# Changing a minibinder for a Brevibacterium DUF2505 protein

The target is a DUF2505 domain-containing protein from Brevibacterium.

Target sequence: MKEFSLTVDSPRTPAAVRSALLSPQSWEARGALSAEADAGGLTAVLPLRADQLPEAARRFAAGDASLRVRIDGDAEAAPAAPLNLMLTVPGAPVEVRVALTVRPGAEAEHSVLDAQAQVVSSVPLMGGMIESALEPFVRQHLAEQLHEIAHLG

Starting binder sequence: MTPRERLSARNLAALVLLAFDKRGISDPEIIVRAGRTALYAYASPEVAEEALRLIREELRRRSQ

Co-folded model of the target and the binder:
């Protein structure tokens, strides 16, 4: 597996950020193809566009490729309670696991999102190469998504 | 083969090519040999062979 961490600052309170992360409306506003909340968290499906891929991989992207996001977290838990994210692409032997916390920032009514991420591929012999090749793109995409949800539109 | 299997073969081919591109390895014989071993260890023979077909097709395109 390939591990990395991210920090994202937000001008929103921890409660507001947590609510946005667990809100189908917030994901739909950011372009999700679908988003549904349940008792344990949220599932969203996002479009995965070919222009978000390295040139070498773009020829193989299906025109309607998607990213499935599962967030596990108790909607009634305290704002700082951890969230666990699982990102997958249907038909691809790769998953991204994220432990996410939303804590108070230095300024009043601000937050800091701390993400600890793992890129995991189950392809024998090549899993480590695949993980390393994907990590920069996963890091950039995750940073962009967290920033968009943590900020007002 | 099924649409799901076809998607899997496309994704696997892309990941193999991406992995070798990131390592700076462009030799088609190395890519196909190592890719074949990994693909057969992961996927059904049908999916592995389709992924290899896509890889070979792309490597031929690059050689033009």
């Amino acid at each position: 597996m390939k591990e990395f961490s991210l920090t994202v600052d937000s001008p929103r309170t921890p409660a507001a950020v947590r609510s946005a992360l667990l809100s189908p409306q917030s994901w739909e506003a950011r372009g999700a193809l679908s988003a549904e909340a349940d008792a344990g968290g949220l599932t969203a499906v996002l479009p995965l566009r070919a222009d978000q891929l390295p040139e070498a991989a773009r020829r193989f992207a299906a025109g309607d490729a998607s990213l499935r996001v599962r967030i596990d977290g108790d909607a009634e838990a305290a704002p700082a309670a951890p969230l666990n994210l699982m990102l997958t692409v249907p038909g691809a032997p790769v998953e991204v696991r994220v432990a996410l916390t939303v804590r108070p920032g230095a300024e009043a009514e601000h937050s800091v999102l701390d993400a600890q991420a793992q890129v995991v591929s189950s392809v024998p012999l090549m899993g480590g190469m695949i993980e390393s090749a994907l990590e920069p793109f996963v890091r950039q995409h995750l940073a962009e998504q967290l920033h968009e949800i943590a900020h007002l539109g | 083969m099924t649409p799901r299997e076809r998607l899997s073969a496309r994704n696997l081919a892309a990941l193999v090519l991406l992995a070798f591109d990131k390592r700076g390895i462009s030799d088609p014989e190395i890519i196909v040999r190592a890719g074949r071993t990994a693909l057969y260890a992961y996927a059904s023979p049908e999916v592995a062979e389709e992924a290899l077909r896509l890889i070979r097709e792309e490597l031929r395109r690059r050689s033009q």

Every structure and every effect on binding described here comes from computation, not experiment.

## Round 1

How does changing the binder's Ala14 to Ser affect binding?

It impairs predicted binding. Ala14, in the first helix, rests against the target's Ala57 and Phe60. Serine keeps only Ala57, and the binder's neighbouring Ala13 also loses Phe60. A polar hydroxyl probably suits this nonpolar patch poorly, and alanine stays.

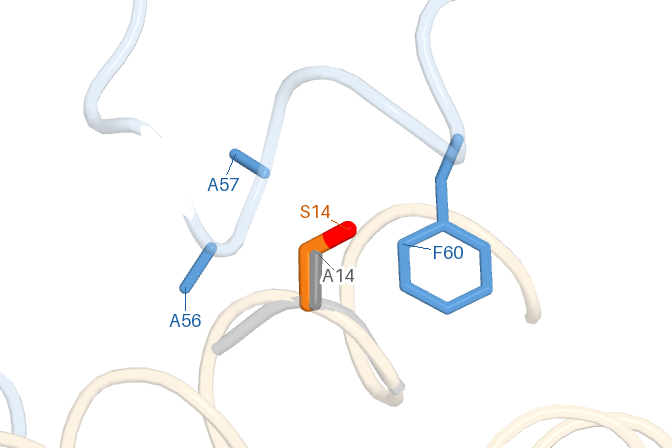
Ala14 to Ser, with the old side chain in gray, the new one in orange, and the target's Ala56, Ala57 and Phe60 in blue. Each close-up shows one of several predicted models, with close polar atoms joined by dashes; the description keeps to bonds found in a majority of the models.

## Round 2

Should changing Arg23 to Phe be considered a downgrade?

No, it is a predicted upgrade, and Phe23 joins the working design. In the first helix, arginine lies against the target's Met129, while phenylalanine touches both Met129 and Ser132. Aromatic rings pair well with methionine, which may explain the gain.

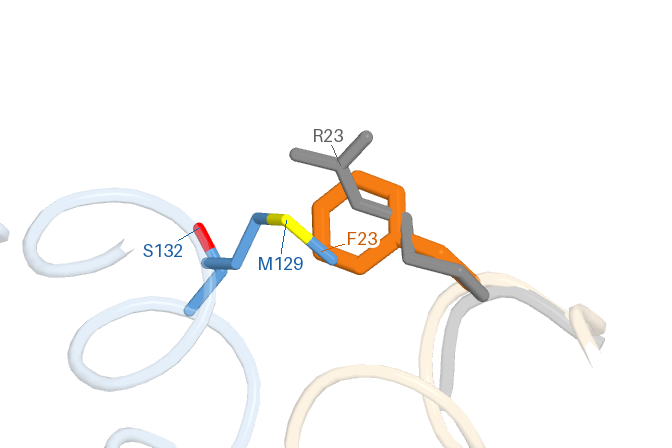
Arg23 to Phe, beside the target's Met129 and Ser132.

## Round 3

Suppose Leu18 is changed to Tyr. Is binding predicted to drop?

Yes, it is predicted to drop steeply, so leucine stays. Leu18, in the first helix, sits among the target's Pro54, Ala56, Ala133 and Leu134. Tyrosine loses Ala56 but hydrogen-bonds to the Ala133 backbone.

Elsewhere, binder Tyr42 gains target Val123, but binder Asn11 loses its hydrogen bond to target Gly91, and binder Leu15 loses target Ile130. The larger ring may shift the helix at a cost the new contacts cannot repay.

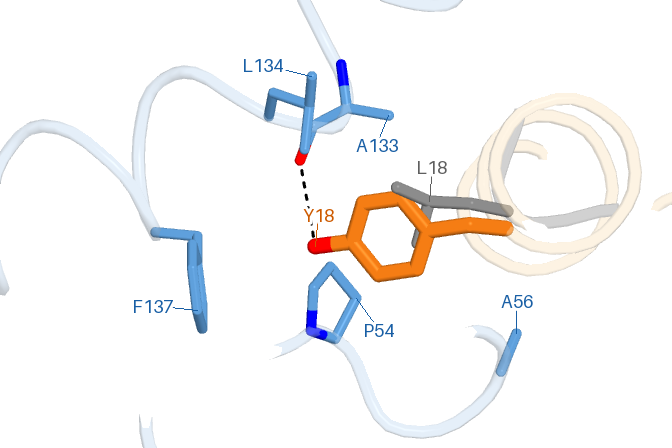
Leu18 to Tyr, among the target's Pro54, Ala56, Ala133, Leu134 and Phe137.

## Round 4

Would changing Ala19 to His make the binder hold the target any differently?

Yes, it is predicted to bind far more weakly. Ala19, in the first helix, fits against the target's Met129 and Ile130. With histidine, the binder cannot be placed reliably, so its new contacts are unknown. The site probably lacks room for a polar ring, and alanine is kept.

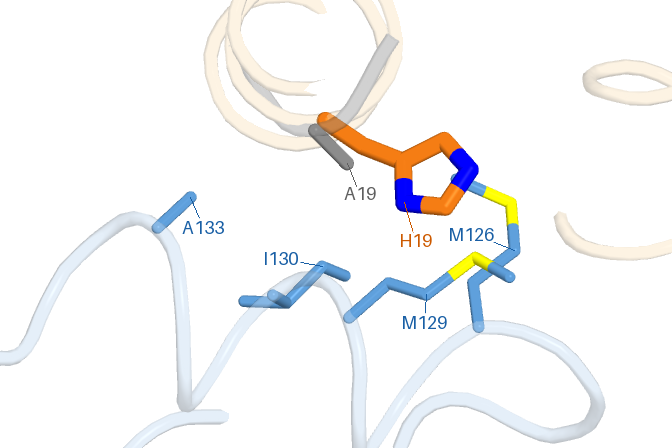
Ala19 to His, with the target's Met126, Met129, Ile130 and Ala133.

## Round 5

Could changing Ala14 to Gln weaken the interaction?

Yes, it is expected to weaken it greatly, and Ala14 again stays. Alanine meets the target's Ala57 and Phe60, whereas glutamine yields no dependable bound structure. Together with the serine result, this suggests that polarity is unwelcome here and that added bulk makes matters worse.

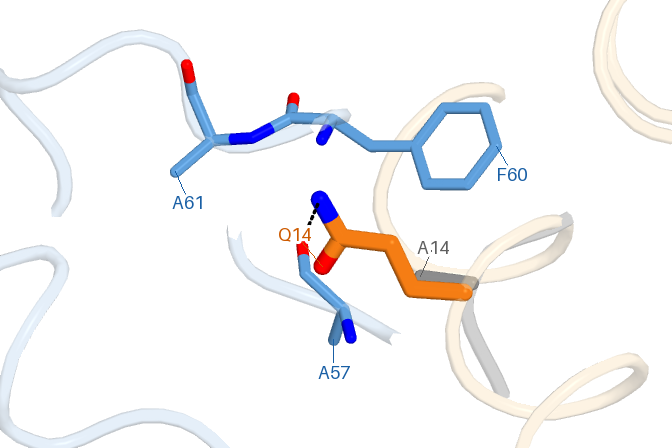
Ala14 to Gln, with the target's Ala57, Phe60 and Ala61.

## Round 6

What does changing Lys22 to His do to binding?

It improves predicted binding, and His22 is carried forward. At this first-helix position, both side chains touch the target's Ser132 and Ala133, so the contacts do not explain the gain. A compact, mostly neutral ring might suit these uncharged residues better than a flexible, charged chain.

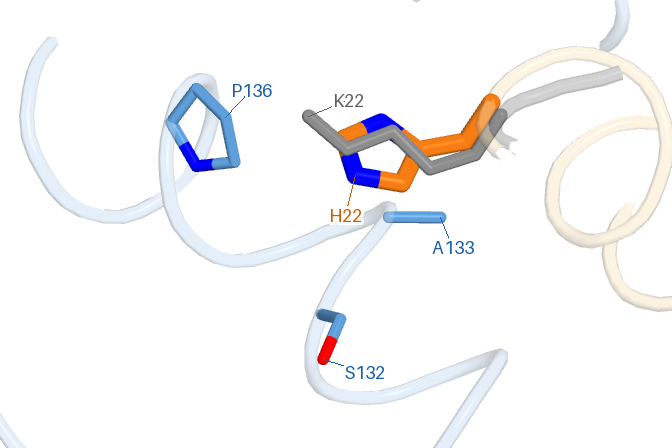
Lys22 to His, near the target's Ser132, Ala133 and Pro136.

## Round 7

Is changing Ser8 to Gln a step down from the working design?

No, it is predicted to be essentially a sideways move, and Ser8 remains. From the first helix, either residue only grazes the target's Gly91, so the extra length seems to offer nothing. The binder's Asn11 loses its contact with Gly91 at no evident cost.

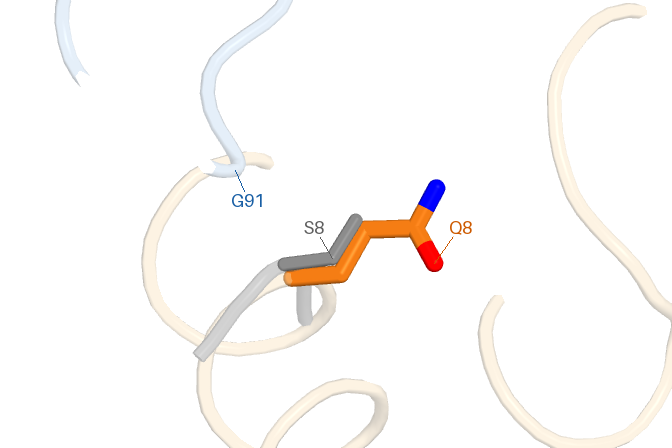
Ser8 to Gln, near the target's Gly91.

## Round 8

If Asn11 is changed to Lys, is binding expected to fall?

Yes, it is predicted to fall, and the change is dropped. Asn11, in the first helix, meets a target loop at Gly91 and Ala92. Lysine keeps these, reaches the loop's Val89 and hydrogen-bonds to its Pro90 backbone. The added contacts do not explain the loss, though partly burying a charge may cost more than they return.

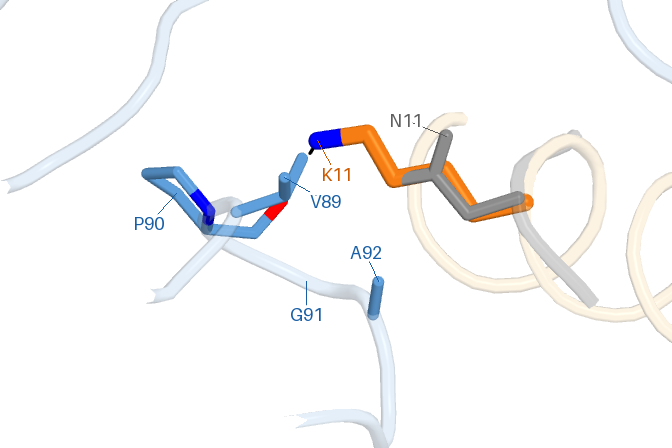
Asn11 to Lys, against the target's Val89, Pro90, Gly91 and Ala92.

## Round 9

Would changing Asn11 to Leu leave binding any different?

Yes, modelled binding is stronger, and Leu11 enters the working design. Leucine keeps the target's Gly91 and Ala92 and adds Ala61. Binder Ser8 now settles against Gly91 and hydrogen-bonds to its backbone, while binder Arg10 gains a salt bridge with target Asp64. Given the lysine result, a nonpolar side chain seems to seat this end of the helix better.

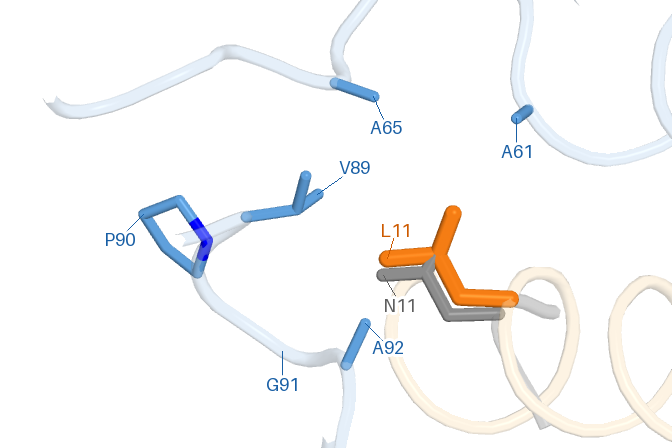
Asn11 to Leu, among the target's Ala61, Ala65, Val89, Pro90, Gly91 and Ala92.

## Round 10

Could changing Leu15 to Val loosen the interaction?

That is unlikely, as predicted binding stays similar. Leu15, in the first helix, contacts the target's Pro93, Val94, Ile130 and Leu134. Valine retains only Pro93 and Ile130, while binder Tyr42 picks up target Val123. The pocket apparently tolerates a smaller hydrophobic residue, but leucine stays.

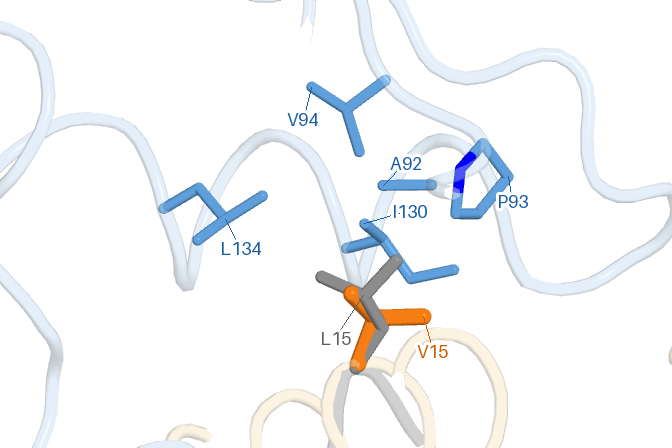
Leu15 to Val, among the target's Ala92, Pro93, Val94, Ile130 and Leu134.

## Round 11

What is the effect of changing Arg61 to Ser?

Predicted binding is essentially unchanged, and Arg61 is kept. In the third helix, this arginine touches the target's Arg59, putting like charges close together. Serine makes no lasting target contact, and binder Leu18 loses target Ala56. Relief from repulsion may offset the lost packing, or the position may matter little.

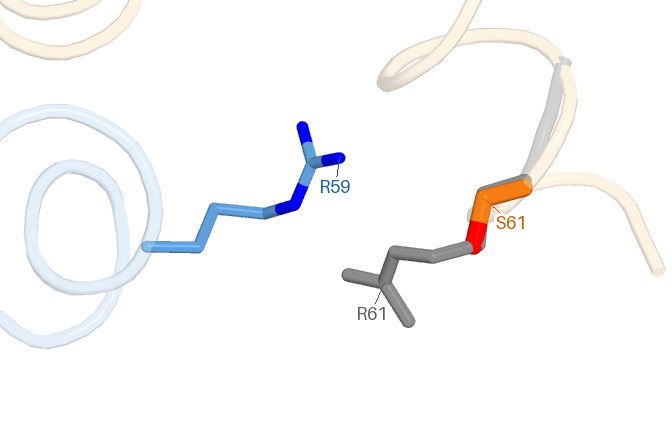
Arg61 to Ser, near the target's Arg59.

## Round 12

Does changing Ala38 to Arg count as a downgrade?

Yes, it is a computed downgrade, so alanine stays. Ala38, in the second helix, touches the target's Met126. Arginine adds target Leu125, but binder Thr37 loses that same residue and binder Leu18 loses target Ala56. The long, charged chain probably crowds a close, nonpolar fit.

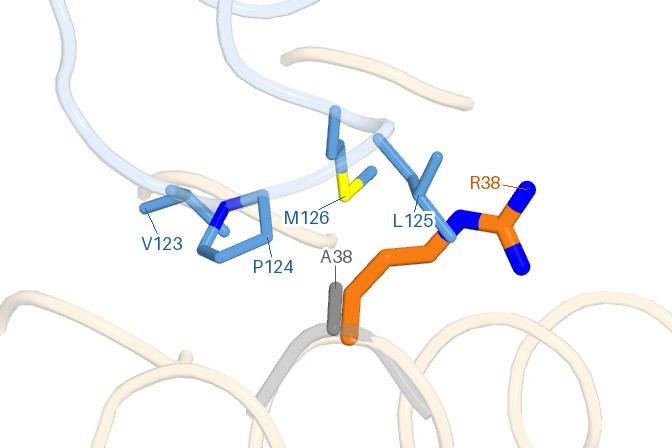
Ala38 to Arg, beside the target's Val123, Pro124, Leu125 and Met126.

## Round 13

Assume Ala38 is changed to Met. Is binding predicted to decline?

Yes, a large decline is predicted, and Ala38 remains. Methionine keeps the target's Met126 and adds Val123, but binder Val16 loses Met126 and binder Leu18 loses target Ala56. Since charged and hydrophobic replacements both fare worse, size is the likely problem.

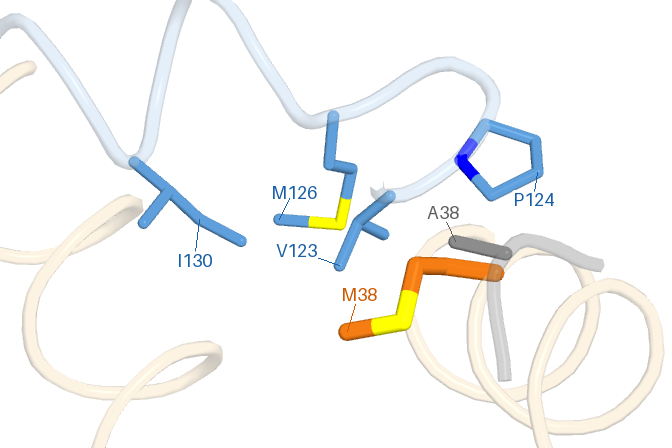
Ala38 to Met, beside the target's Val123, Pro124, Met126 and Ile130.

## Round 14

Would changing Arg10 to Lys alter how well the binder holds on?

No, it is predicted to bind much as before, and Arg10 stays. In the first helix, both residues lie against the target's Phe60 and form a salt bridge with Asp64. Lysine gives up the hydrogen bond to the Phe60 backbone, while binder Leu7 makes fuller contact with Asp64. A long, positive side chain seems sufficient.

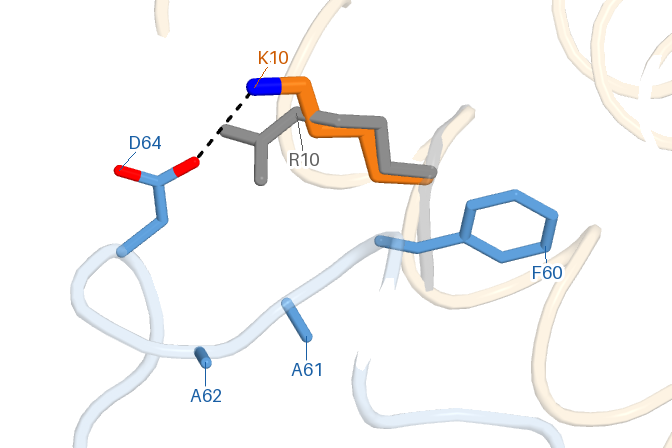
Arg10 to Lys, with the target's Phe60, Ala61, Ala62 and Asp64.

## Round 15

Might changing Thr37 to Leu weaken binding?

Probably not, since computed binding is about the same. Thr37, in the second helix, rests on the target's Leu125, which leucine only brushes, and binder Leu18 loses target Ala56. Extra hydrophobic surface seems to add nothing without a closer fit, and threonine is retained.

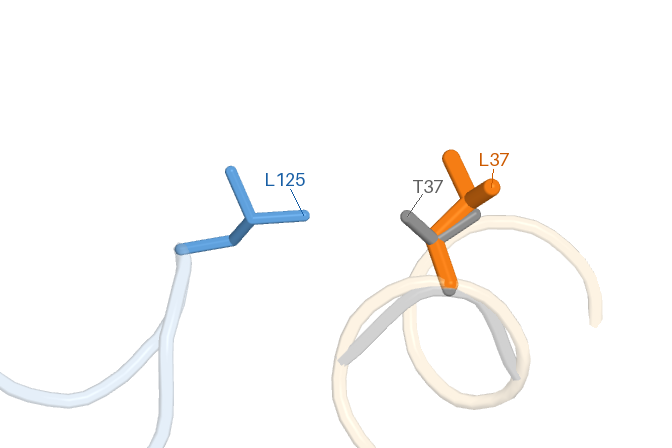
Thr37 to Leu, near the target's Leu125.

## Round 16

How does binding respond to changing Leu7 to Ala?

It is predicted to weaken, so Leu7 stays. This first-helix leucine only skims the target's Asp64, Ala65 and Pro90, and alanine has no consistent target contact. Such light contacts hardly explain the loss, although leucine may help shelter the edge of the interface.

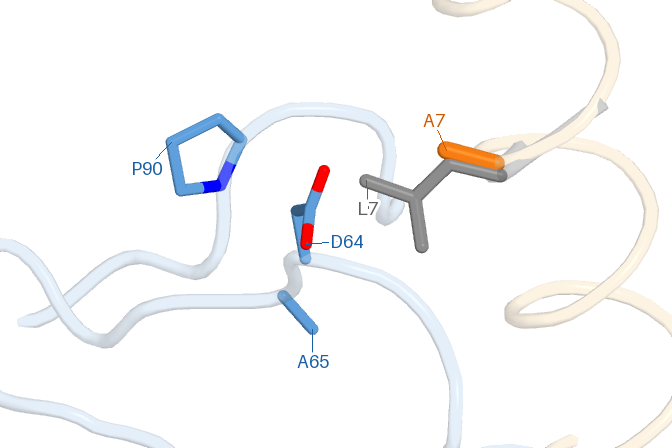
Leu7 to Ala, near the target's Asp64, Ala65 and Pro90.

## Round 17

Should changing Arg61 to Asp be seen as a step backward?

No, the prediction is roughly level, and the working design keeps arginine. Aspartate replaces the like-charge contact with the target's Arg59 with a salt bridge, while binder Leu18 loses target Ala56. Positive, neutral and negative residues all perform similarly here, perhaps because water screens the charges.

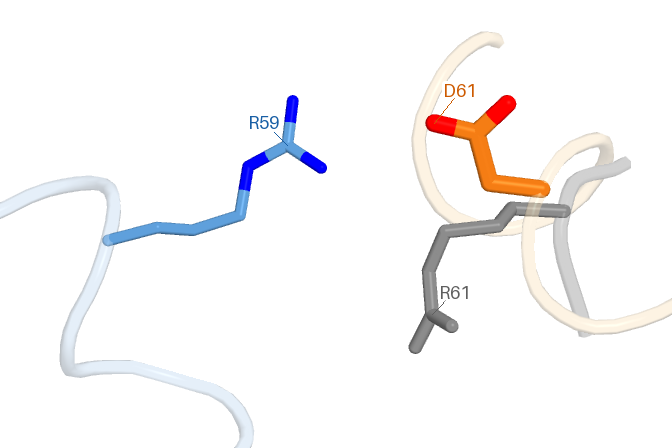
Arg61 to Asp, beside the target's Arg59.

## Round 18

Suppose Leu15 is changed to Lys. Is binding expected to drop?

Yes, it is predicted to drop sharply, and leucine stays. Leu15 nestles among the target's Pro93, Val94, Ile130 and Leu134, whereas lysine gives no trustworthy binding arrangement. As valine is tolerated, the likely cause is a charge forced into a hydrophobic pocket.

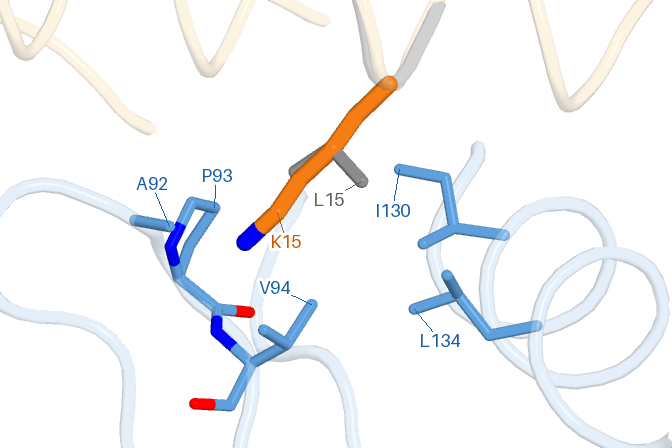
Leu15 to Lys, laid onto the earlier design's pose, with the target's Ala92, Pro93, Val94, Ile130 and Leu134.

## What does this target want from a binder?

The best design combines Arg23 to Phe, Lys22 to His and Asn11 to Leu. It has a confidently modelled interface and is predicted to bind far better than the starting binder.

Final binder sequence: MTPRERLSARLLAALVLLAFDHFGISDPEIIVRAGRTALYAYASPEVAEEALRLIREELRRRSQ

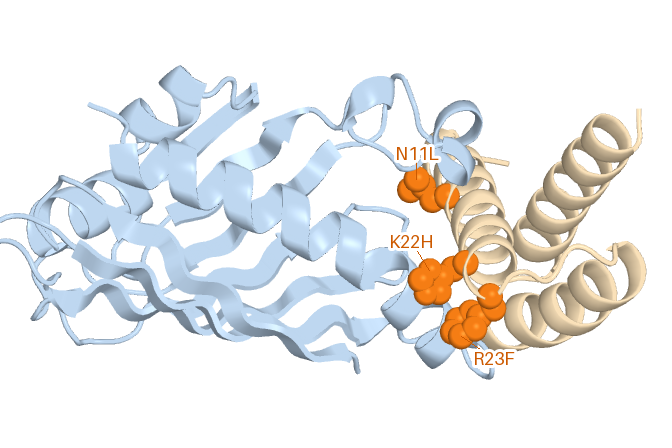
The final complex, with the target in pale blue, the binder in pale orange and the side chains that differ from the start as orange spheres.

The binder's first helix carries most of the interface. The predictions favor aliphatic side chains along it: leucine at 11 against the target's Gly91 loop, leucine or valine at 15 by target Pro93 and Ile130, and leucine at 18. They prefer the rings of His22 and Phe23 to the original charged chains, near target Met129, Ser132 and Ala133. They also favor keeping binder Leu7, and accept arginine or lysine at 10 opposite target Asp64.

At binder positions 14, 19 and 38, alanine fares better than every replacement tried, while the changes at 8, 37 and 61 make little difference. The predictions argue against enlarging those alanines, placing lysine at 11 or 15, or putting tyrosine at 18, even where a new contact or hydrogen bond appears.